# A two-helix minibinder against a Burkholderia HEPN domain protein

The starting design was a 71-residue minibinder that laid two helices against a HEPN domain-containing protein from Burkholderia. All structures and binding outcomes here were predicted by computer, not measured.

Target sequence: MSPLDFIEVARLLAASQNSEAAMRSAVSRAYYGALHNCNECVPKDFAPKAEEFVDASSHRAIIDAMERWGRQLVPRRTEAQQAARLISKLKRLRVQADYKVTTEWDVDASACIATAEKIVQLTTDASGKYCSRENG

Starting design: NRPIELLRRVIAYDLREIVFYRKLVDKLRNSDDDDENREEKIEEAEDQIRDLILSVRAIREVLRRLEREAQ

Modelled complex:
Amino acid sequence: MSPLDFIEVARLLAASQNSEAAMRSAVSRAYYGALHNCNECVPKDFAPKAEEFVDASSHRAIIDAMERWGRQLVPRRTEAQQAARLISKLKRLRVQADYKVTTEWDVDASACIATAEKIVQLTTDASGKYCSRENG
Amino acid sequence: NRPIELLRRVIAYDLREIVFYRKLVDKLRNSDDDDENREEKIEEAEDQIRDLILSVRAIREVLRRLEREAQ
Repeated sequence: MSPLDFIEVARLLAASQNSEAAMRSAVSRAYYGALHNCNECVPKDFAPKAEEFVDASSHRAIIDAMERWGRQLVPRRTEAQQAARLISKLKRLRVQADYKVTTEWDVDASACIATAEKIVQLTTDASGKYCSRENG
Repeated sequence: NRPIELLRRVIAYDLREIVFYRKLVDKLRNSDDDDENREEKIEEAEDQIRDLILSVRAIREVLRRLEREAQ
């Protein structure tokens, strides 16, 4: 199951029904795709330790790793920094989708899918350049 | 049918994730470790389970419709 498969499911949900449930699920699936791509792309130097997955949810561990990457003075930190901000924003929008049922749902699922695609682009590009230069 | 197969695979993935998070909640509840964030971690895992269950239901609705249309 690739990160892009989750994003494609998000597109199918958003296109198939104009219901709040389908739109909430589309946001959630887009977030999952972006998060998994972050996990695949984050350099080993900043990757979560195995203990972090046991003691915290994998989501928090992966986002913390992206924030570590974006704080360091390393190649492509600007792209990593932007991806860390976007995945944190997307997580907040996804939390709003899951918990804030008493307010009107106004989150734009298409915008969230586009954000997820941007995160995939940023992390993939940054990882490719970083890995080519490590230990140089 | 690629959309049908993709939806089935994501459902299967989400069901496995539900099992994983249920085990994580059990582990956190039975831990003797005094982690000051333990209750927050449990709440987050339970919220992931709820999200996954709702997503499986929404995806199944789309899947049923596509399966009918393919017949």

Target residues are marked "target"; all others belong to the binder. On helix 1, L6, L7 and V10 covered a patch around target V9, while Y13 rested on target F6 and Y32. R2, R9 and D14 formed salt bridges with target E8, D5 and R29, respectively. On helix 2, E44 paired with target R60, Q48 and D51 met target R94, and I59 lay against target V9 and L13.

## D14N/K41R/E44Y

Predicted affinity fell with D14N/K41R/E44Y. N14 kept only a hydrogen bond to target R29, Y44 traded the salt bridge with target R60 for contacts with target H59, and R41 found no lasting partner. Removing two acids that faced arginines probably explained the loss.

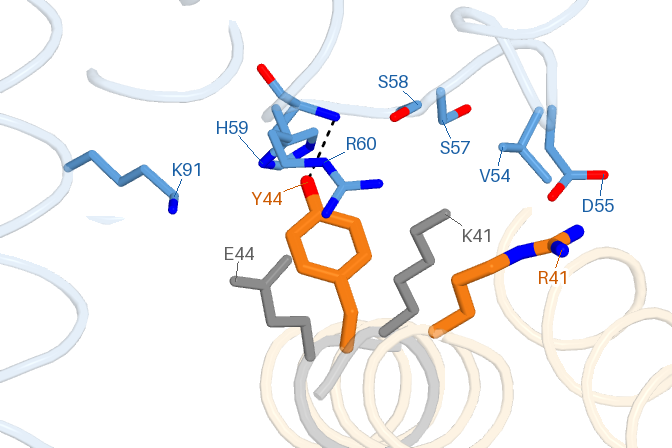
E44Y and K41R near target D55, H59 and R60, with old side chains gray, new ones orange and target residues blue. These views use one predicted model apiece and draw its polar contacts as dashes; only those that persist from model to model count as bonds in the text.

## Q48E

Q48E was computed to be favorable and gave the new working design. This helix 2 residue kept its hydrogen bond to target Y32, while its hydrogen bond to target R94 became a salt bridge. Glutamate is nearly the same shape as glutamine, so the added charge was the likely benefit.

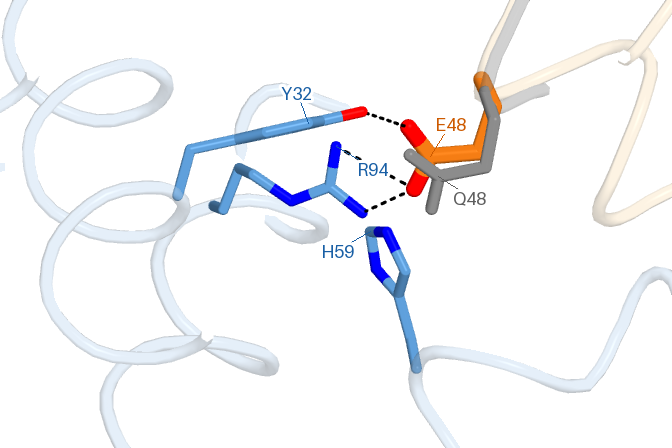
Q48E with target Y32, H59 and R94.

## R65Q

R65Q was predicted to be harmless but no improvement, and was not kept. Near the end of helix 2, arginine had only grazed target S16, and glutamine likewise skimmed target S16 and Q17.

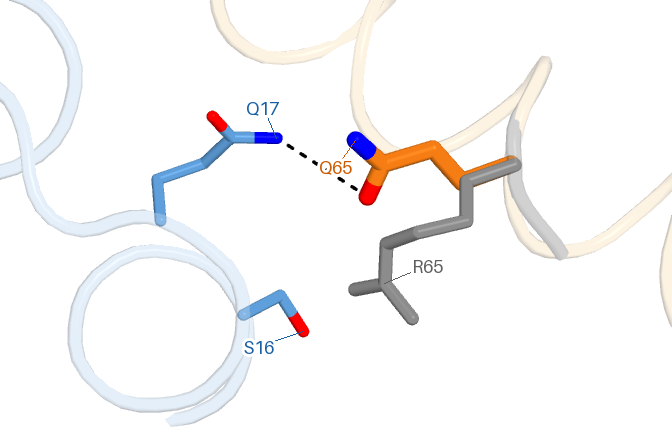
R65Q beside target S16 and Q17.

## L24M/V62A

Predicted affinity held steady with L24M/V62A, which was not adopted. On helix 1, leucine had lain against target loop residue D55 and target A56; methionine retained only the latter. Position 62 brushed target L13 and S16 as either valine or alanine.

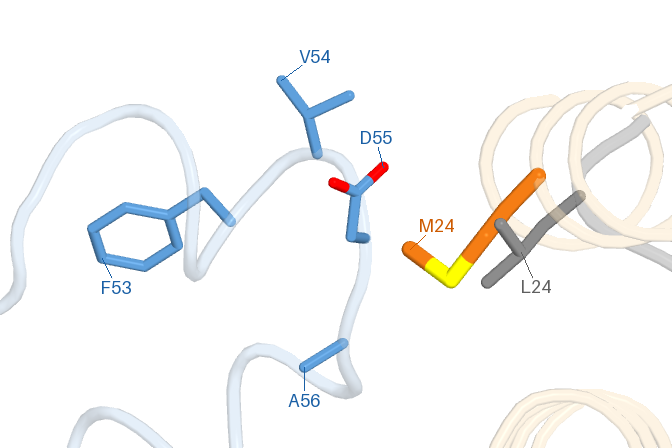
L24M with target F53, V54, D55 and A56.

## F20L/E48A/V62A

The calculation disfavored F20L/E48A/V62A. Alanine at 48 gave up both the hydrogen bond to target Y32 and the salt bridge to target R94. F20 had only a faint contact with target F53 to lose, and V62A had just appeared in a neutral candidate, making E48A the likeliest cause.

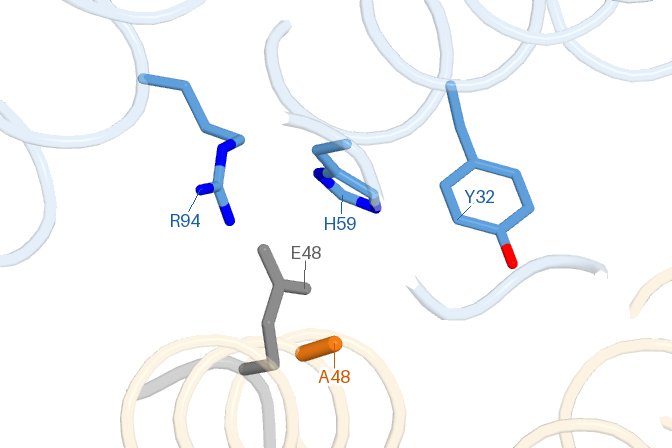
E48A with target Y32, H59 and R94.

## E44L/E48V

E44L/E48V was predicted to weaken binding greatly. The complex could not be modelled reliably, so the new contacts were unknown. E44 had no stable partner in the working design, but E48 had held target Y32 and R94 through polar bonds that a valine side chain cannot make.

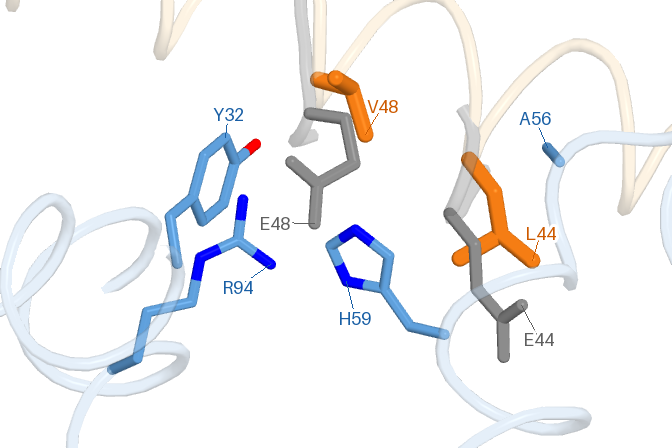
E48V and E44L with target Y32, A56, H59 and R94.

## D51S/A58K/R65M

Predicted affinity fell sharply with D51S/A58K/R65M. D51 had bonded to target S28 and R94; serine hydrogen-bonded to target R94 and D98, without a salt bridge. K58 pressed on target A21, A22 and S25, which alanine had hardly reached, while M65 stayed peripheral. The lost acid or a long, charged residue in a tight space may have been responsible.

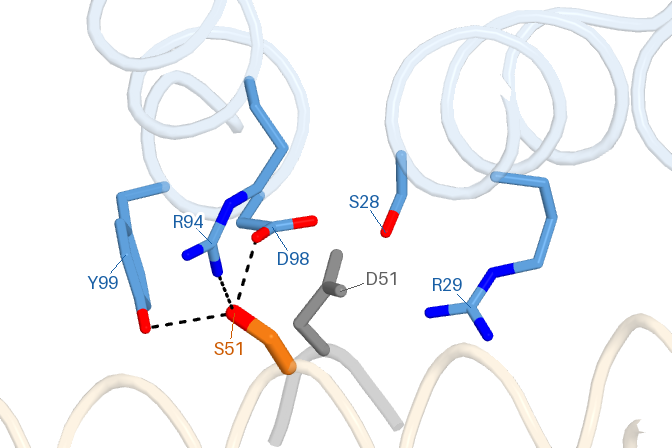
D51S among target S28, R29, R94 and D98.

## R50Y/L54F/R65Y

R50Y/L54F/R65Y was computed to be neutral and was set aside. Y50 kept the contact with target Y99 and added target K100. F54 settled against target A21, R24 and Y99, where leucine had merely brushed target S25, and Y65 remained marginal. S55 lost its hydrogen bond to target R29, perhaps offsetting the extra packing.

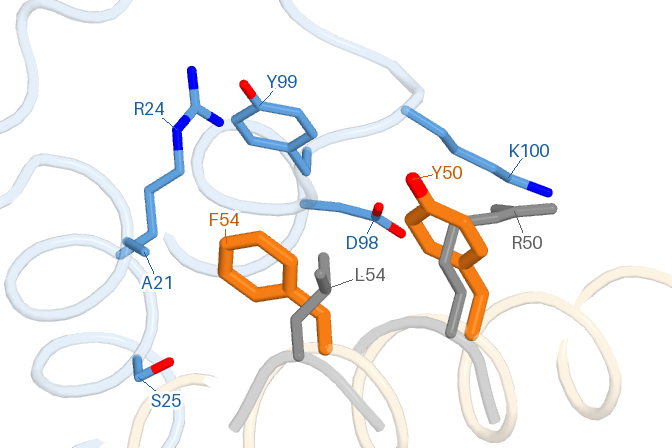
L54F and R50Y with target A21, R24, Y99 and K100.

## R9I/L28V

The calculation was indifferent to R9I/L28V, and the working design stayed unchanged. Isoleucine leaned on target M1, as R9 did in the working design. Position 28 had no persistent target contact before or after.

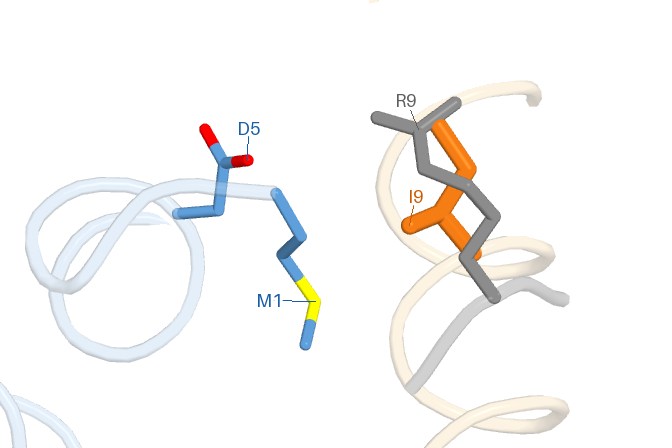
R9I beside target M1 and D5.

## K27R

K27R left predicted affinity about the same and was dropped. Lysine had skimmed target D55, whereas arginine hydrogen-bonded to the backbone of target V54. Competition from water may have made that bond worth little.

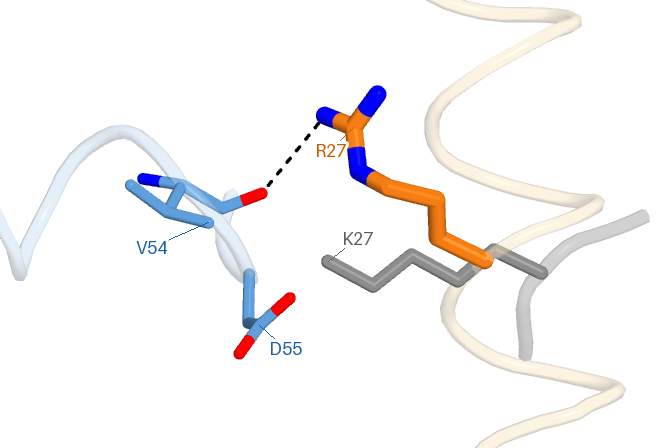
K27R with target V54 and D55.

## L24A/K41R/D51E

L24A/K41R/D51E was predicted to strengthen binding and joined Q48E in the working design. R41 formed a salt bridge with target D55, where lysine had made no lasting contact. A24 still touched target D55 but released target A56. E51 lost aspartate's bonds to target S28 and R94 and sat near the like-charged target D98, which did not explain a gain.

The new salt bridge may have outweighed those costs. K41R had formed no such pair while L24 was present, so alanine possibly made room, but no substitution was tested alone.

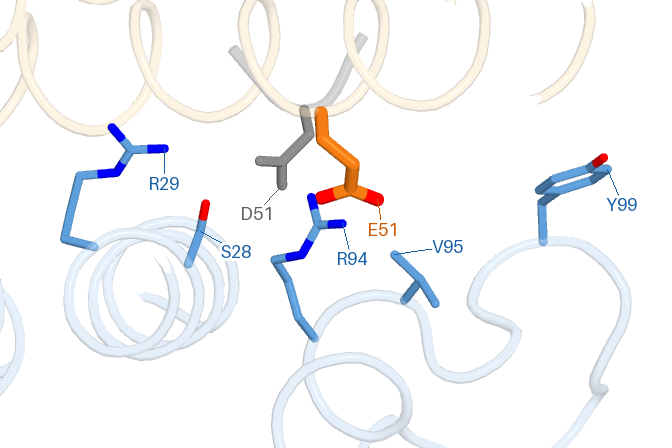
D51E among target S28, R29, R94 and Y99.

## A58R/V62L

A58R/V62L was computed to be strongly unfavorable. R58 reached target S25 as well as target A21, and position 62 shifted from target L13 and S16 to target L12 and L13. R2 also lost its salt bridges to target D5 and E8. As with A58K, added bulk late in helix 2 may have displaced the binder.

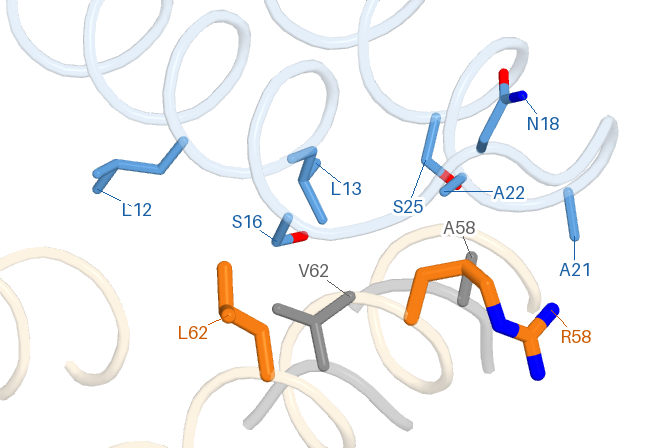
V62L and A58R with target L12, L13, S16, A21 and S25.

## R9F/Y13L

R9F/Y13L was predicted to be very harmful. F9 still met target M1 but could not keep the salt bridge to target D5. Y13 had contacted target M1, F6 and Y32 and hydrogen-bonded to target H36; leucine retained only target F6. The earlier tolerance of R9I pointed toward the lost tyrosine, although R9 had lacked its salt bridge then.

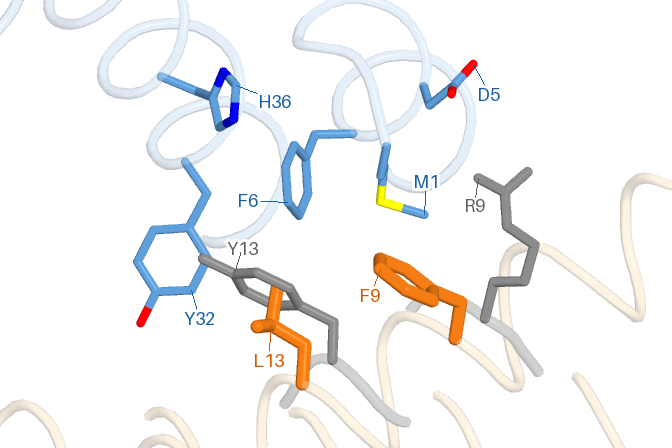
Y13L and R9F with target M1, D5, F6, Y32 and H36.

## R2H/E44H/E48Y

The calculation heavily disfavored R2H/E44H/E48Y. H2 abandoned target D5 and E8, and H44 scarcely reached target R60. Y48 lay against target Y32 and hydrogen-bonded to it, but lost the bonds to target H59 and R94. Removing salt bridges at all three positions plausibly caused the decline.

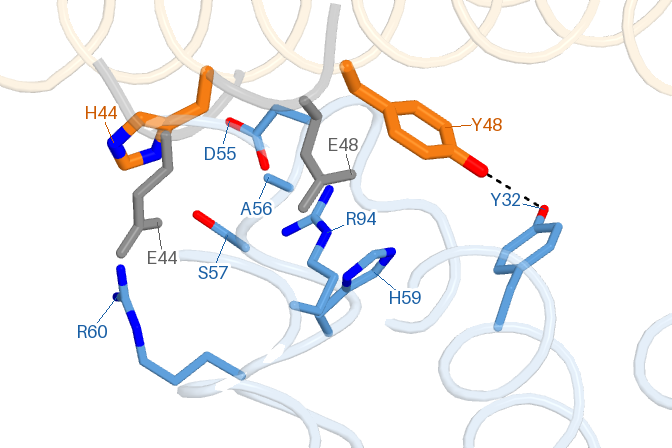
E48Y and E44H with target Y32, H59, R60 and R94.

## L6F/L52F

With L6F/L52F, predicted affinity fell steeply. F6 added target L12 to leucine's contacts with target D5, E8 and V9, and F52 pressed on target R29 and Y32, which leucine had only grazed. However, R2 lost both salt bridges and P3 left target L12, suggesting that the larger rings disturbed the seating of helix 1.

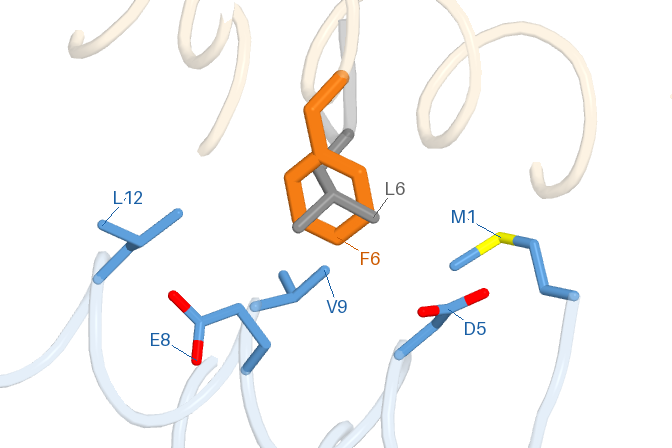
L6F against target D5, E8, V9 and L12.

## L6V/A45S

L6V/A45S was predicted to be helpful and was carried forward. V6 stayed on target D5 and E8 but released target V9, while L7 regained target L12 and R2 lost its bridge to target D5. A45 had rested on target A56, and serine hydrogen-bonded to that residue's backbone. The new bond, an easier fit for helix 1, or both could have contributed.

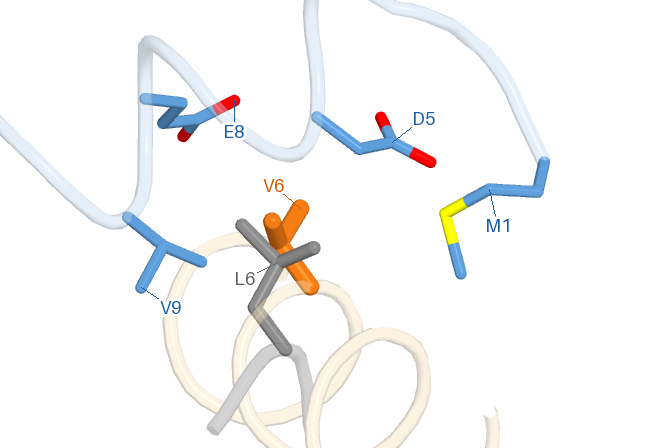
L6V with target M1, D5, E8 and V9.

## L6V/L24A/K41R/A45S/Q48E/D51E

The best design combined these six substitutions. Its interface was modelled with confidence, and its predicted affinity was far above that of the starting design.

Final design: NRPIEVLRRVIAYDLREIVFYRKAVDKLRNSDDDDENREERIEESEDEIRELILSVRAIREVLRRLEREAQ

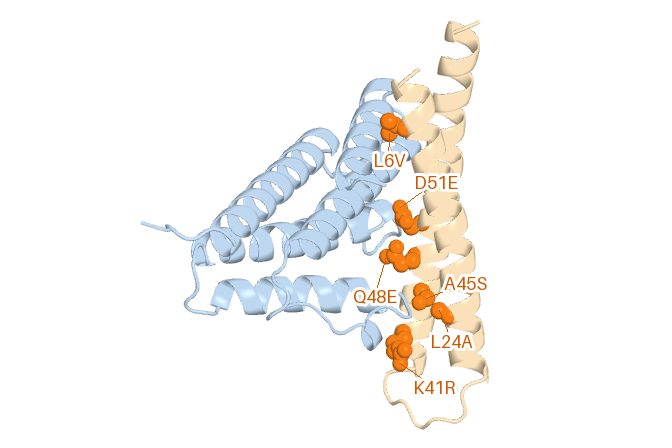
The final complex, with the target pale blue, the binder pale orange and side chains that differ from the start as orange spheres.

## What the predictions favored

The clearest preference was for glutamate at 48, engaging target Y32 and R94; candidates with alanine, valine or tyrosine there were all disfavored. Evidence elsewhere came mostly from combined substitutions. It favored complementary charges: D14 and E44 opposite target R29 and R60, and R2 and R41 opposite target E8 and D55.

On helix 1, the favored design kept tyrosine at 13, packing on target F6 and Y32 and bonding to target H36, with aliphatic residues at 6, 7 and 10. Small residues at 24 and 45, the latter a hydrogen-bond donor, appeared to suit target D55 and A56.

The predictions argued against removing several salt bridges together, placing long basic residues at 58, or putting phenylalanine at both 6 and 52. Extra contacts at 27, 50 and 54 brought no computed gain.